The target is a putative enzyme related to lactoylglutathione lyase, from Actinomycetes.

Target sequence: MITGVAKVVVPVDDQERAKQFWTGAIGFNVVMDEVHGDERWIEVEAPDRSVVLVLSRRPSDEPRRQVPAALPHSNVFLTCEDIEQTYAELTGRGVRFPTPPAEMHFGMWSMFEDWEGTRFALGQWGSPSA

Starting antibody Fv, with heavy (HC) and light (LC) chains each numbered sequentially: VH: QVQLVQSGAEVKKPGSSVKVSCKASGYTSKLPFDHWVRQAPGQGLEWIGYIYTLKNKPEYNQKFKDKATITADESTNTAYMELSSLRSEDTAVYYCARIYPDRRYWGQGTLVTVSS VL: DIQMTQSPSTLSASVGDRVTITCSASSSNVDVHWYQQKPGKAPKLLIYTNDQLQSGVPARFSGSGSGTEFTLTISSLQPDDFATYYCHQQDFFSSTFGQGTKVEVK

Modelled complex:
Amino acid sequence: MITGVAKVVVPVDDQERAKQFWTGAIGFNVVMDEVHGDERWIEVEAPDRSVVLVLSRRPSDEPRRQVPAALPHSNVFLTCEDIEQTYAELTGRGVRFPTPPAEMHFGMWSMFEDWEGTRFALGQWGSPSA
Amino acid sequence: QVQLVQSGAEVKKPGSSVKVSCKASGYTSKLPFDHWVRQAPGQGLEWIGYIYTLKNKPEYNQKFKDKATITADESTNTAYMELSSLRSEDTAVYYCARIYPDRRYWGQGTLVTVSS
Amino acid sequence: DIQMTQSPSTLSASVGDRVTITCSASSSNVDVHWYQQKPGKAPKLLIYTNDQLQSGVPARFSGSGSGTEFTLTISSLQPDDFATYYCHQQDFFSSTFGQGTKVEVK
Repeated sequence: MITGVAKVVVPVDDQERAKQFWTGAIGFNVVMDEVHGDERWIEVEAPDRSVVLVLSRRPSDEPRRQVPAALPHSNVFLTCEDIEQTYAELTGRGVRFPTPPAEMHFGMWSMFEDWEGTRFALGQWGSPSA
Repeated sequence: QVQLVQSGAEVKKPGSSVKVSCKASGYTSKLPFDHWVRQAPGQGLEWIGYIYTLKNKPEYNQKFKDKATITADESTNTAYMELSSLRSEDTAVYYCARIYPDRRYWGQGTLVTVSS
Repeated sequence: DIQMTQSPSTLSASVGDRVTITCSASSSNVDVHWYQQKPGKAPKLLIYTNDQLQSGVPARFSGSGSGTEFTLTISSLQPDDFATYYCHQQDFFSSTFGQGTKVEVK
């Protein structure tokens, strides 16, 4: 019986920059940073420990995936308790938001980019207003 | 209305240090990032670093990592930038700024003059 | 770090001229902001996020561009517009200004 999702791979061009971004800007915690042969294995964990991201080096000869501007590149959809406060904090740290927070029929939605232009969805699905 | 008020001009000798303050008033609770920028006479703008005031966590331009120390006092809504081992090349106007995507609030600038 | 290269460094113009200033980024993953600065004053934001006009800024100012090339345009130069202009980018790793473009009376 499969019991869950263990890890999600996030391809990156520069693993050290990725580590600094995910921990310093986004607020994830490093849970592994080890070298095994010619590979560096970096894991960062969400503050609530719900998911581990593997910051994996993208091969230099691999074409970059094209994604319509309205969609995120990553399958990792992130959440927060207060999207307006999170938006202020992340933009204050220099995180670019191609899609600022906006109300959608399914909740609050935004997209931010890492330093290489990879888009990630950030939403707020919290409790309905009282 | 956000207002950033910096401490007054300083004249310093080479080798000394200086601490510039930046007090924020008004609507600042959503802009907890204090940035520092310098401008040497006749030159362009140069970013020094910022501090996330709620966590007292600074980040620096690598060029200024050994020159500047940025700190904050949440209780007074004041940020500080200390410059050490001053040299004549450090003569500049130093600005603090609070930055949000659609809003930029700048202090009036603090002239630091380093001369023997 | 991302480099921002402005062109020209100095521009002589007359009232009524269309003025165009360009900014080139070393990376395609940037948003560019434009500032005006007069002697002895702090920089004043004109355009944010490539093409968004800041509140209170005259409509003769506009921004455009994408990728690595960005432009500030003044459609009809006014006496108040003689100043130095800077492009600016900020990401988590760096905050970079262009070297500036001085717009002066011809």

Every structure and binding outcome here was computed, with no experimental measurement behind it.

The first trial combined HC I99Y + LC F93V. HC Ile99 had no steady target contact, while LC Phe93 lay against the target's Arg17, Gln20, Phe21 and Trp115. Versus the parent (the best design so far), the pair was predicted to bind far worse. No reliable pose emerged. Valine may have been too small to cover the ring's patch, though the HC mutation could also have contributed.

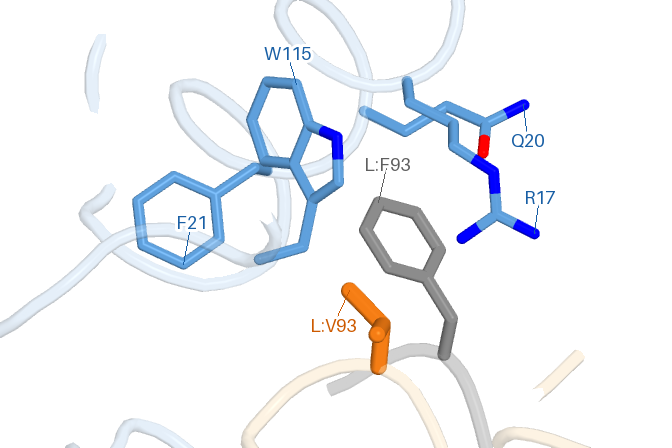
LC F93V overlaid on the parent's pose near target Arg17, Gln20, Phe21 and Trp115, with the old side chain gray, the new one orange and the target blue. The close-ups each come from a single predicted structure, whose polar contacts are dashed; the discussion ignores those that don't recur across predictions.

Next came HC I99A + LC N29M. LC Asn29 hydrogen-bonded to the backbone of target Trp115 and Glu116. This variant was expected to bind much less tightly than the parent, and could not be placed with confidence. Methionine lacks the amide for those bonds. Both replacements of HC Ile99 had now accompanied steep drops, so that residue may also have supported its loop.

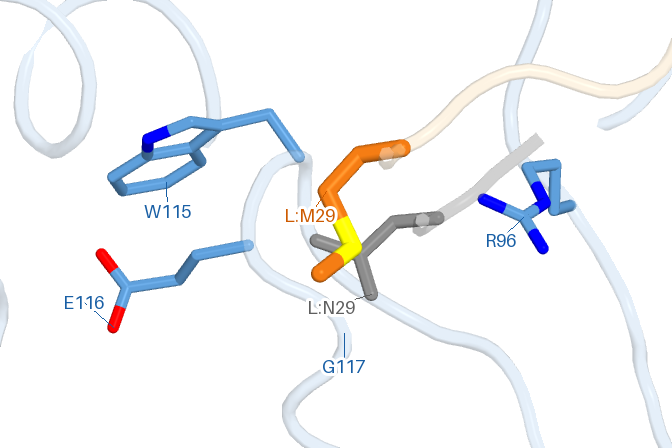
LC N29M beside target Arg96, Trp115, Glu116 and Gly117.

The third trial was HC K57E + LC Q90Y. HC Lys57 only brushed target Gly24, and LC Gln90 grazed Gly92, Arg93 and Gly94. With these mutations introduced, predicted affinity rose, and the variant became the parent. LC Tyr90 packed against all three residues and hydrogen-bonded to the Gly92 backbone, while LC Asn29 gained a backbone hydrogen bond to target Arg96. Glycines leave the main chain exposed, which plausibly suited a flat ring with a hydroxyl. HC Glu57 made no steady contact, but neither mutation was tested alone.

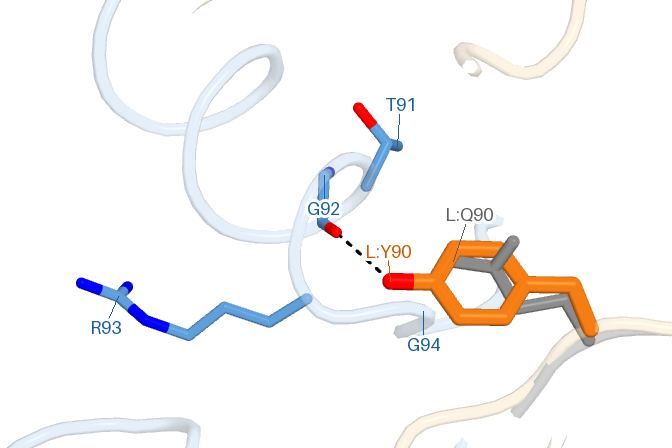
LC Q90Y with target Thr91, Gly92, Arg93 and Gly94.

LC D91N + F92V followed. LC Asp91 skimmed target Arg93 and Gly94, while LC Phe92 rested on Gln20, Phe21, Gly24 and Ala25 and shared a main-chain hydrogen bond with Gly94. Against the parent, modelled binding was worse. LC Asn91 reached target Trp115. LC Val92 kept the hydrogen bond and packed on Phe21, Ala25, Gly94 and Val95, but lost Gln20 and Gly24, suggesting that it covered less of the helix.

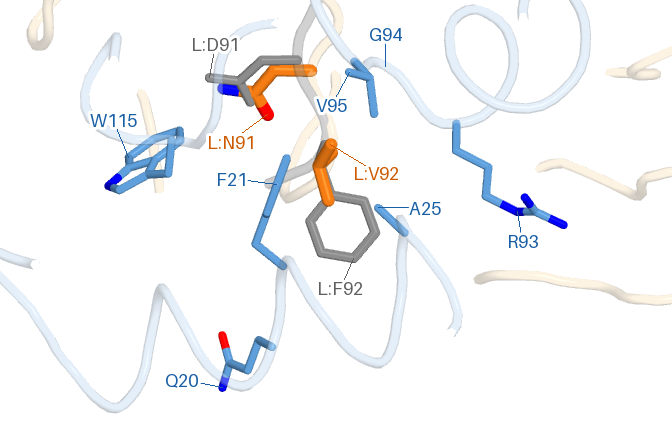
LC F92V + D91N among target Gln20, Phe21, Ala25, Gly94, Val95 and Trp115.

In LC D31Y + F92I, the same phenylalanine was replaced along with LC Asp31, which formed a salt bridge with target Arg96. The model suggested that this variant should bind far less tightly than the parent, and it gave no dependable pose. Tyrosine could not supply the negative charge, and branched isoleucine may have been a poor substitute for a flat ring.

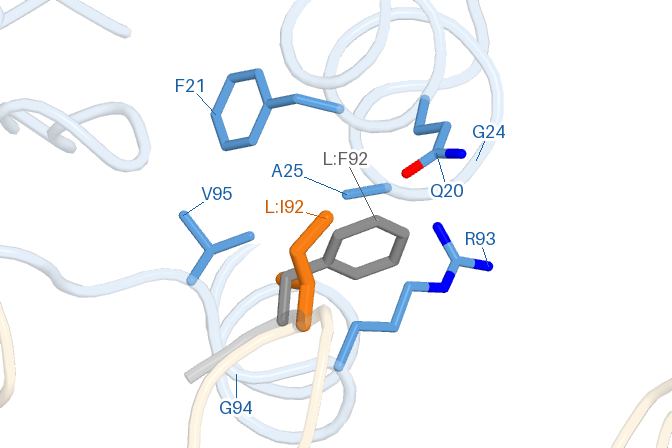
LC F92I near target Gln20, Phe21, Gly24 and Ala25.

The sixth trial, LC Y90M + F93M, exchanged the tyrosine on target Gly92 to Gly94 and the phenylalanine that now touched Arg17, Gln20 and Trp115. Computed affinity fell sharply, leaving the pose uncertain. Methionine is hydrophobic but flexible, and probably reproduced neither the rings' packing nor the tyrosine's hydrogen bond.

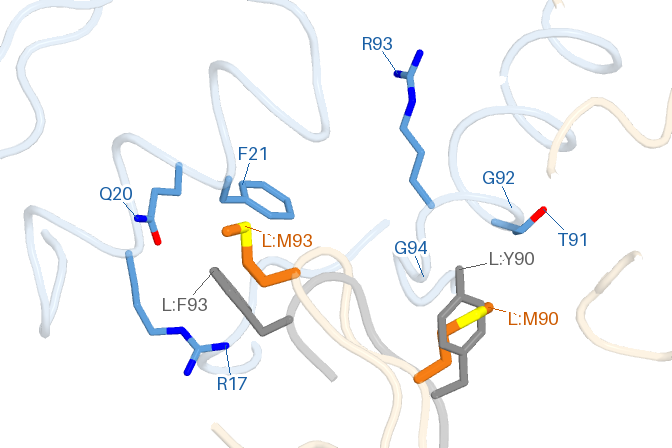
LC Y90M + F93M with target Arg17, Gln20, Phe21 and Thr91 to Gly94.

HC Y50L + LC F93E changed that phenylalanine together with HC Tyr50, which lightly touched target Arg93. Relative to the parent, predicted binding was much worse, with no trustworthy structure of the complex. Glutamate might in principle have paired with target Arg17, but a charged group was probably ill-suited to the neighboring Trp115. The HC mutation's share was unknown.

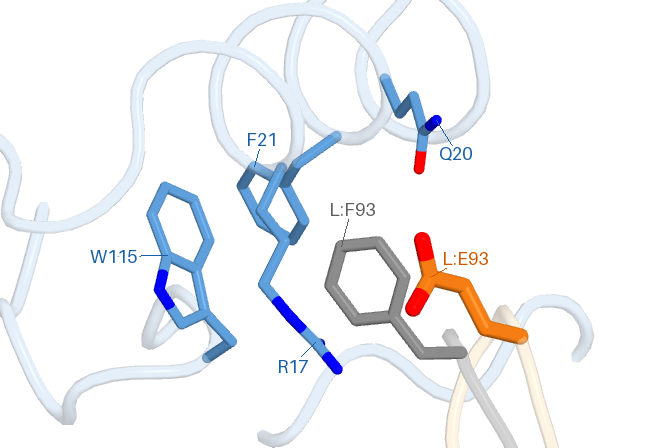
LC F93E, laid onto the parent's pose, by target Arg17, Gln20, Phe21 and Trp115.

Then came LC D31E + F93P, altering the salt-bridge partner of target Arg96 and the ring against Arg17, Gln20 and Trp115. The variant was expected to hold the target far less tightly than the parent, and its position was unresolved. Glutamate kept the charge but added length, while proline gave up the aromatic surface and may have distorted the loop.

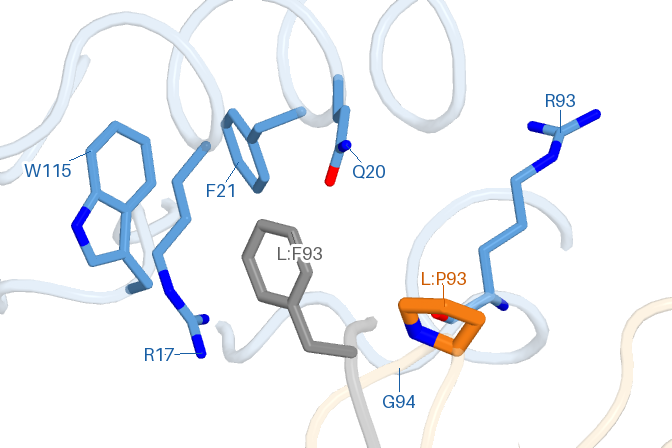
LC F93P, laid onto the parent's pose, near target Arg17, Gln20, Phe21 and Trp115.

The ninth trial, LC D91N + F92S, returned to the aspartate at the edge of target Arg93 and Gly94 and the ring on the Gln20 to Ala25 helix. With the pair in place, predicted affinity dropped steeply, and no convincing pose remained. This variant differed from the fourth only in having serine instead of valine. Its larger loss suggested that LC position 92 needed nonpolar bulk.

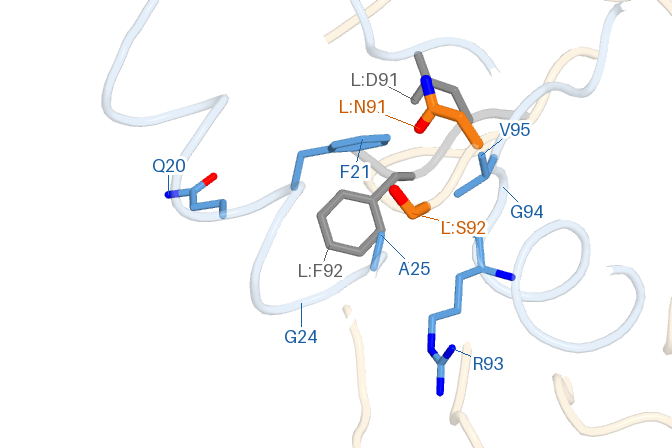
LC F92S + D91N, overlaid on the parent's pose, with target Gln20, Phe21, Gly24, Ala25 and Gly94.

HC Y50F + LC D91S involved two residues with only glancing contacts, HC Tyr50 with target Arg93 and LC Asp91 with Arg93 and Gly94. Versus the parent, it was computed to bind worse. HC Phe50 had no steady contact, LC Ser91 only grazed Gly94, and LC Asn29 lost its backbone bond to Arg96. Removing a hydroxyl and a negative charge near target Arg93 may have made the surroundings less welcoming to that arginine.

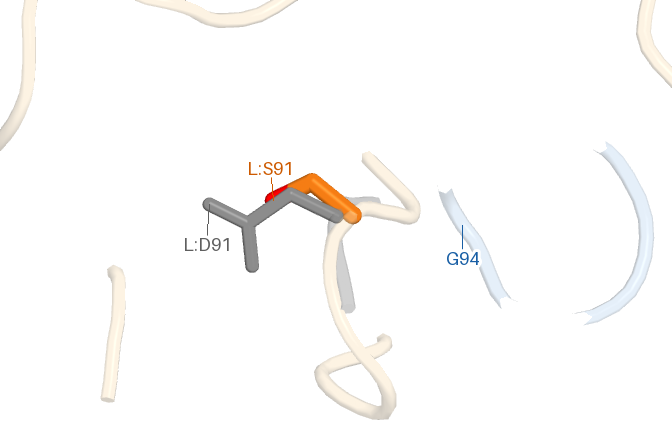
LC D91S next to target Gly94.

LC F92M + F93L replaced the adjacent rings that together spanned target Arg17 to Ala25 and reached Trp115. By prediction, this variant should bind much less tightly than the parent, and it could not be positioned reliably. Both side chains remained hydrophobic, so ring shape and size seemed to matter as well.

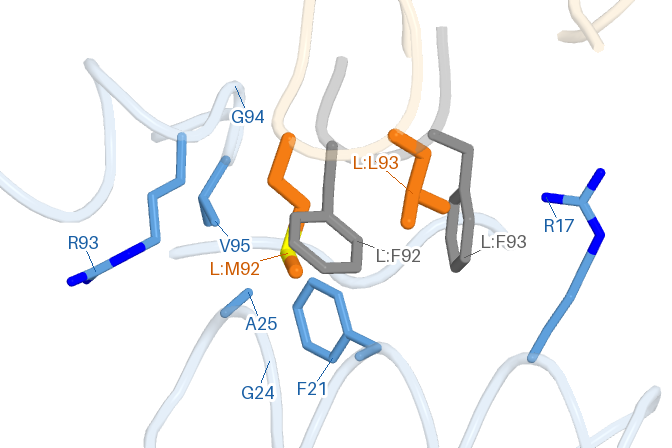
LC F92M + F93L, laid onto the parent's pose, with target Arg17, Phe21, Gly24 and Ala25.

The twelfth trial was HC Y52A + LC D91N. HC Tyr52 hydrogen-bonded to target Glu89, and LC Asp91 brushed Arg93 and Gly94. With both mutations introduced, modelled affinity held about steady, and the parent was kept. HC Ala52 lost contact, but HC Leu31 packed on Glu89 and HC Lys55 formed a salt bridge with it, despite coming near the like-charged Arg93. These contacts may have compensated. LC Asn91 kept the same light contacts, and LC Asn29 again lost its bond to Arg96. The result hinted that LC position 92 had driven the losses in the fourth and ninth trials.

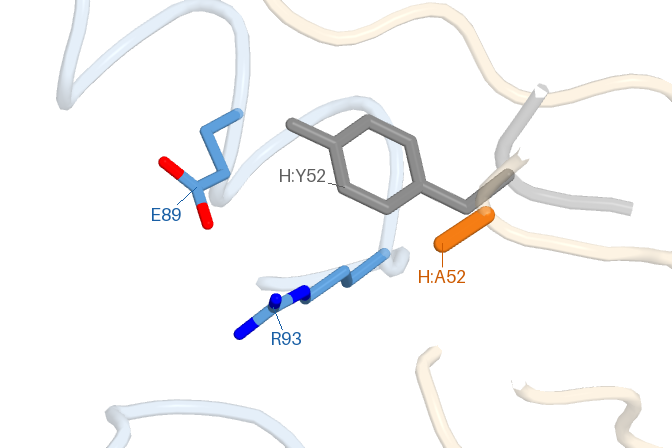
HC Y52A beside target Glu89 and Arg93.

LC D31E + D91Q lengthened two aspartates, one paired with target Arg96 and the other skimming Arg93 and Gly94. Compared with the parent, the variant was predicted to bind far worse, and no credible pose was found. Both variants carrying LC D31E had now dropped steeply, so the salt bridge may have required aspartate's shorter reach, although each carried a second mutation.

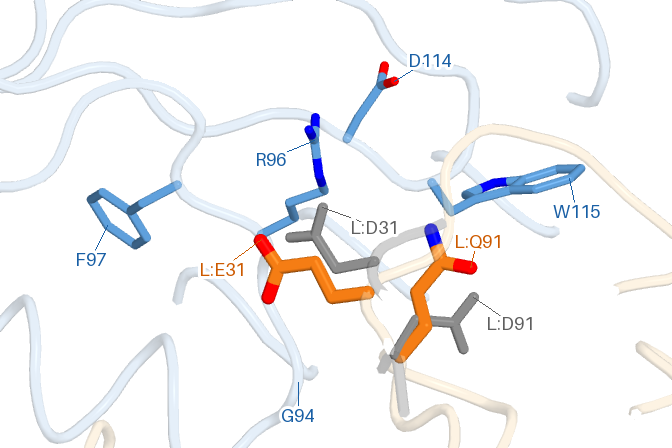
LC D91Q + D31E with target Gly94, Arg96, Phe97, Asp114 and Trp115.

In HC P32A + LC V30I, the proline had no steady target contact and the valine only grazed target Arg96. The variant was expected to bind far more tightly than the parent, and replaced it. HC Ala32 still made no steady contact and LC Ile30 still only grazed Arg96, so direct contacts did not explain the gain. HC Lys55 formed its salt bridge with target Glu89, near Arg93, but that had also happened in the twelfth trial without a net benefit. The mutations may instead have helped their loops settle against the target.

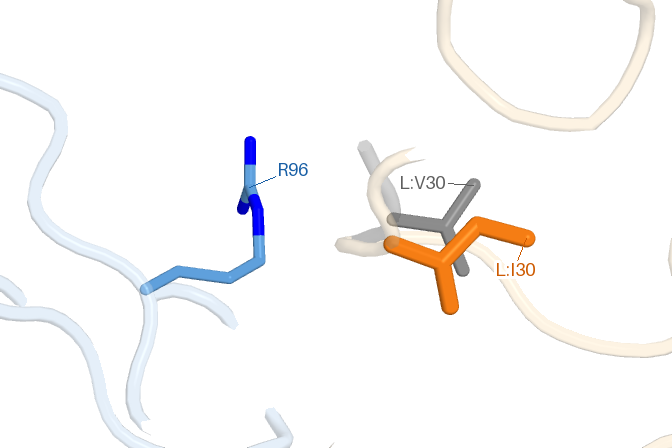
LC V30I next to target Arg96.

That variant was the best overall, carrying HC P32A + K57E and LC V30I + Q90Y. It had a confidently modelled interface and was predicted to bind far better than the starting design.

Final sequence: VH: QVQLVQSGAEVKKPGSSVKVSCKASGYTSKLAFDHWVRQAPGQGLEWIGYIYTLKNEPEYNQKFKDKATITADESTNTAYMELSSLRSEDTAVYYCARIYPDRRYWGQGTLVTVSS VL: DIQMTQSPSTLSASVGDRVTITCSASSSNIDVHWYQQKPGKAPKLLIYTNDQLQSGVPARFSGSGSGTEFTLTISSLQPDDFATYYCHQYDFFSSTFGQGTKVEVK

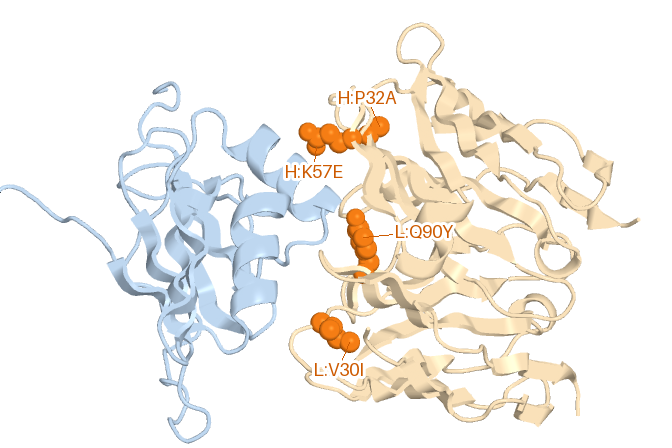
The whole final complex, with the target pale blue, the binder pale orange and side chains that differ from the start as orange spheres.

For this target, the predictions favored aromatic rings on the LC: Phe92 on the target's Gln20 to Ala25 helix, Phe93 against Arg17 and Trp115, and Tyr90 hydrogen-bonding to the Gly92 backbone. Beside them, they favored a short acid at LC 31 for target Arg96 and an amide at LC 29 for the Glu116 backbone.

On the HC, the favored design packed Leu31, Phe33 and Pro101 along the target's Gln85 to Arg93 helix. HC Tyr52 and Lys55 engaged target Glu89, and HC Glu57 ended up in a salt bridge with Arg93. HC Tyr52 appeared replaceable, while the pairing of alanine at HC 32 with isoleucine at LC 30 helped despite little direct contact.

The predictions argued against nonaromatic replacements for the LC rings, longer side chains at LC 31, losing the LC 29 amide and, more tentatively, changing HC Ile99 or Tyr50. Because every trial paired two mutations, the case is firmest at LC 92 and 93, where several different substitutions all accompanied weaker predicted binding.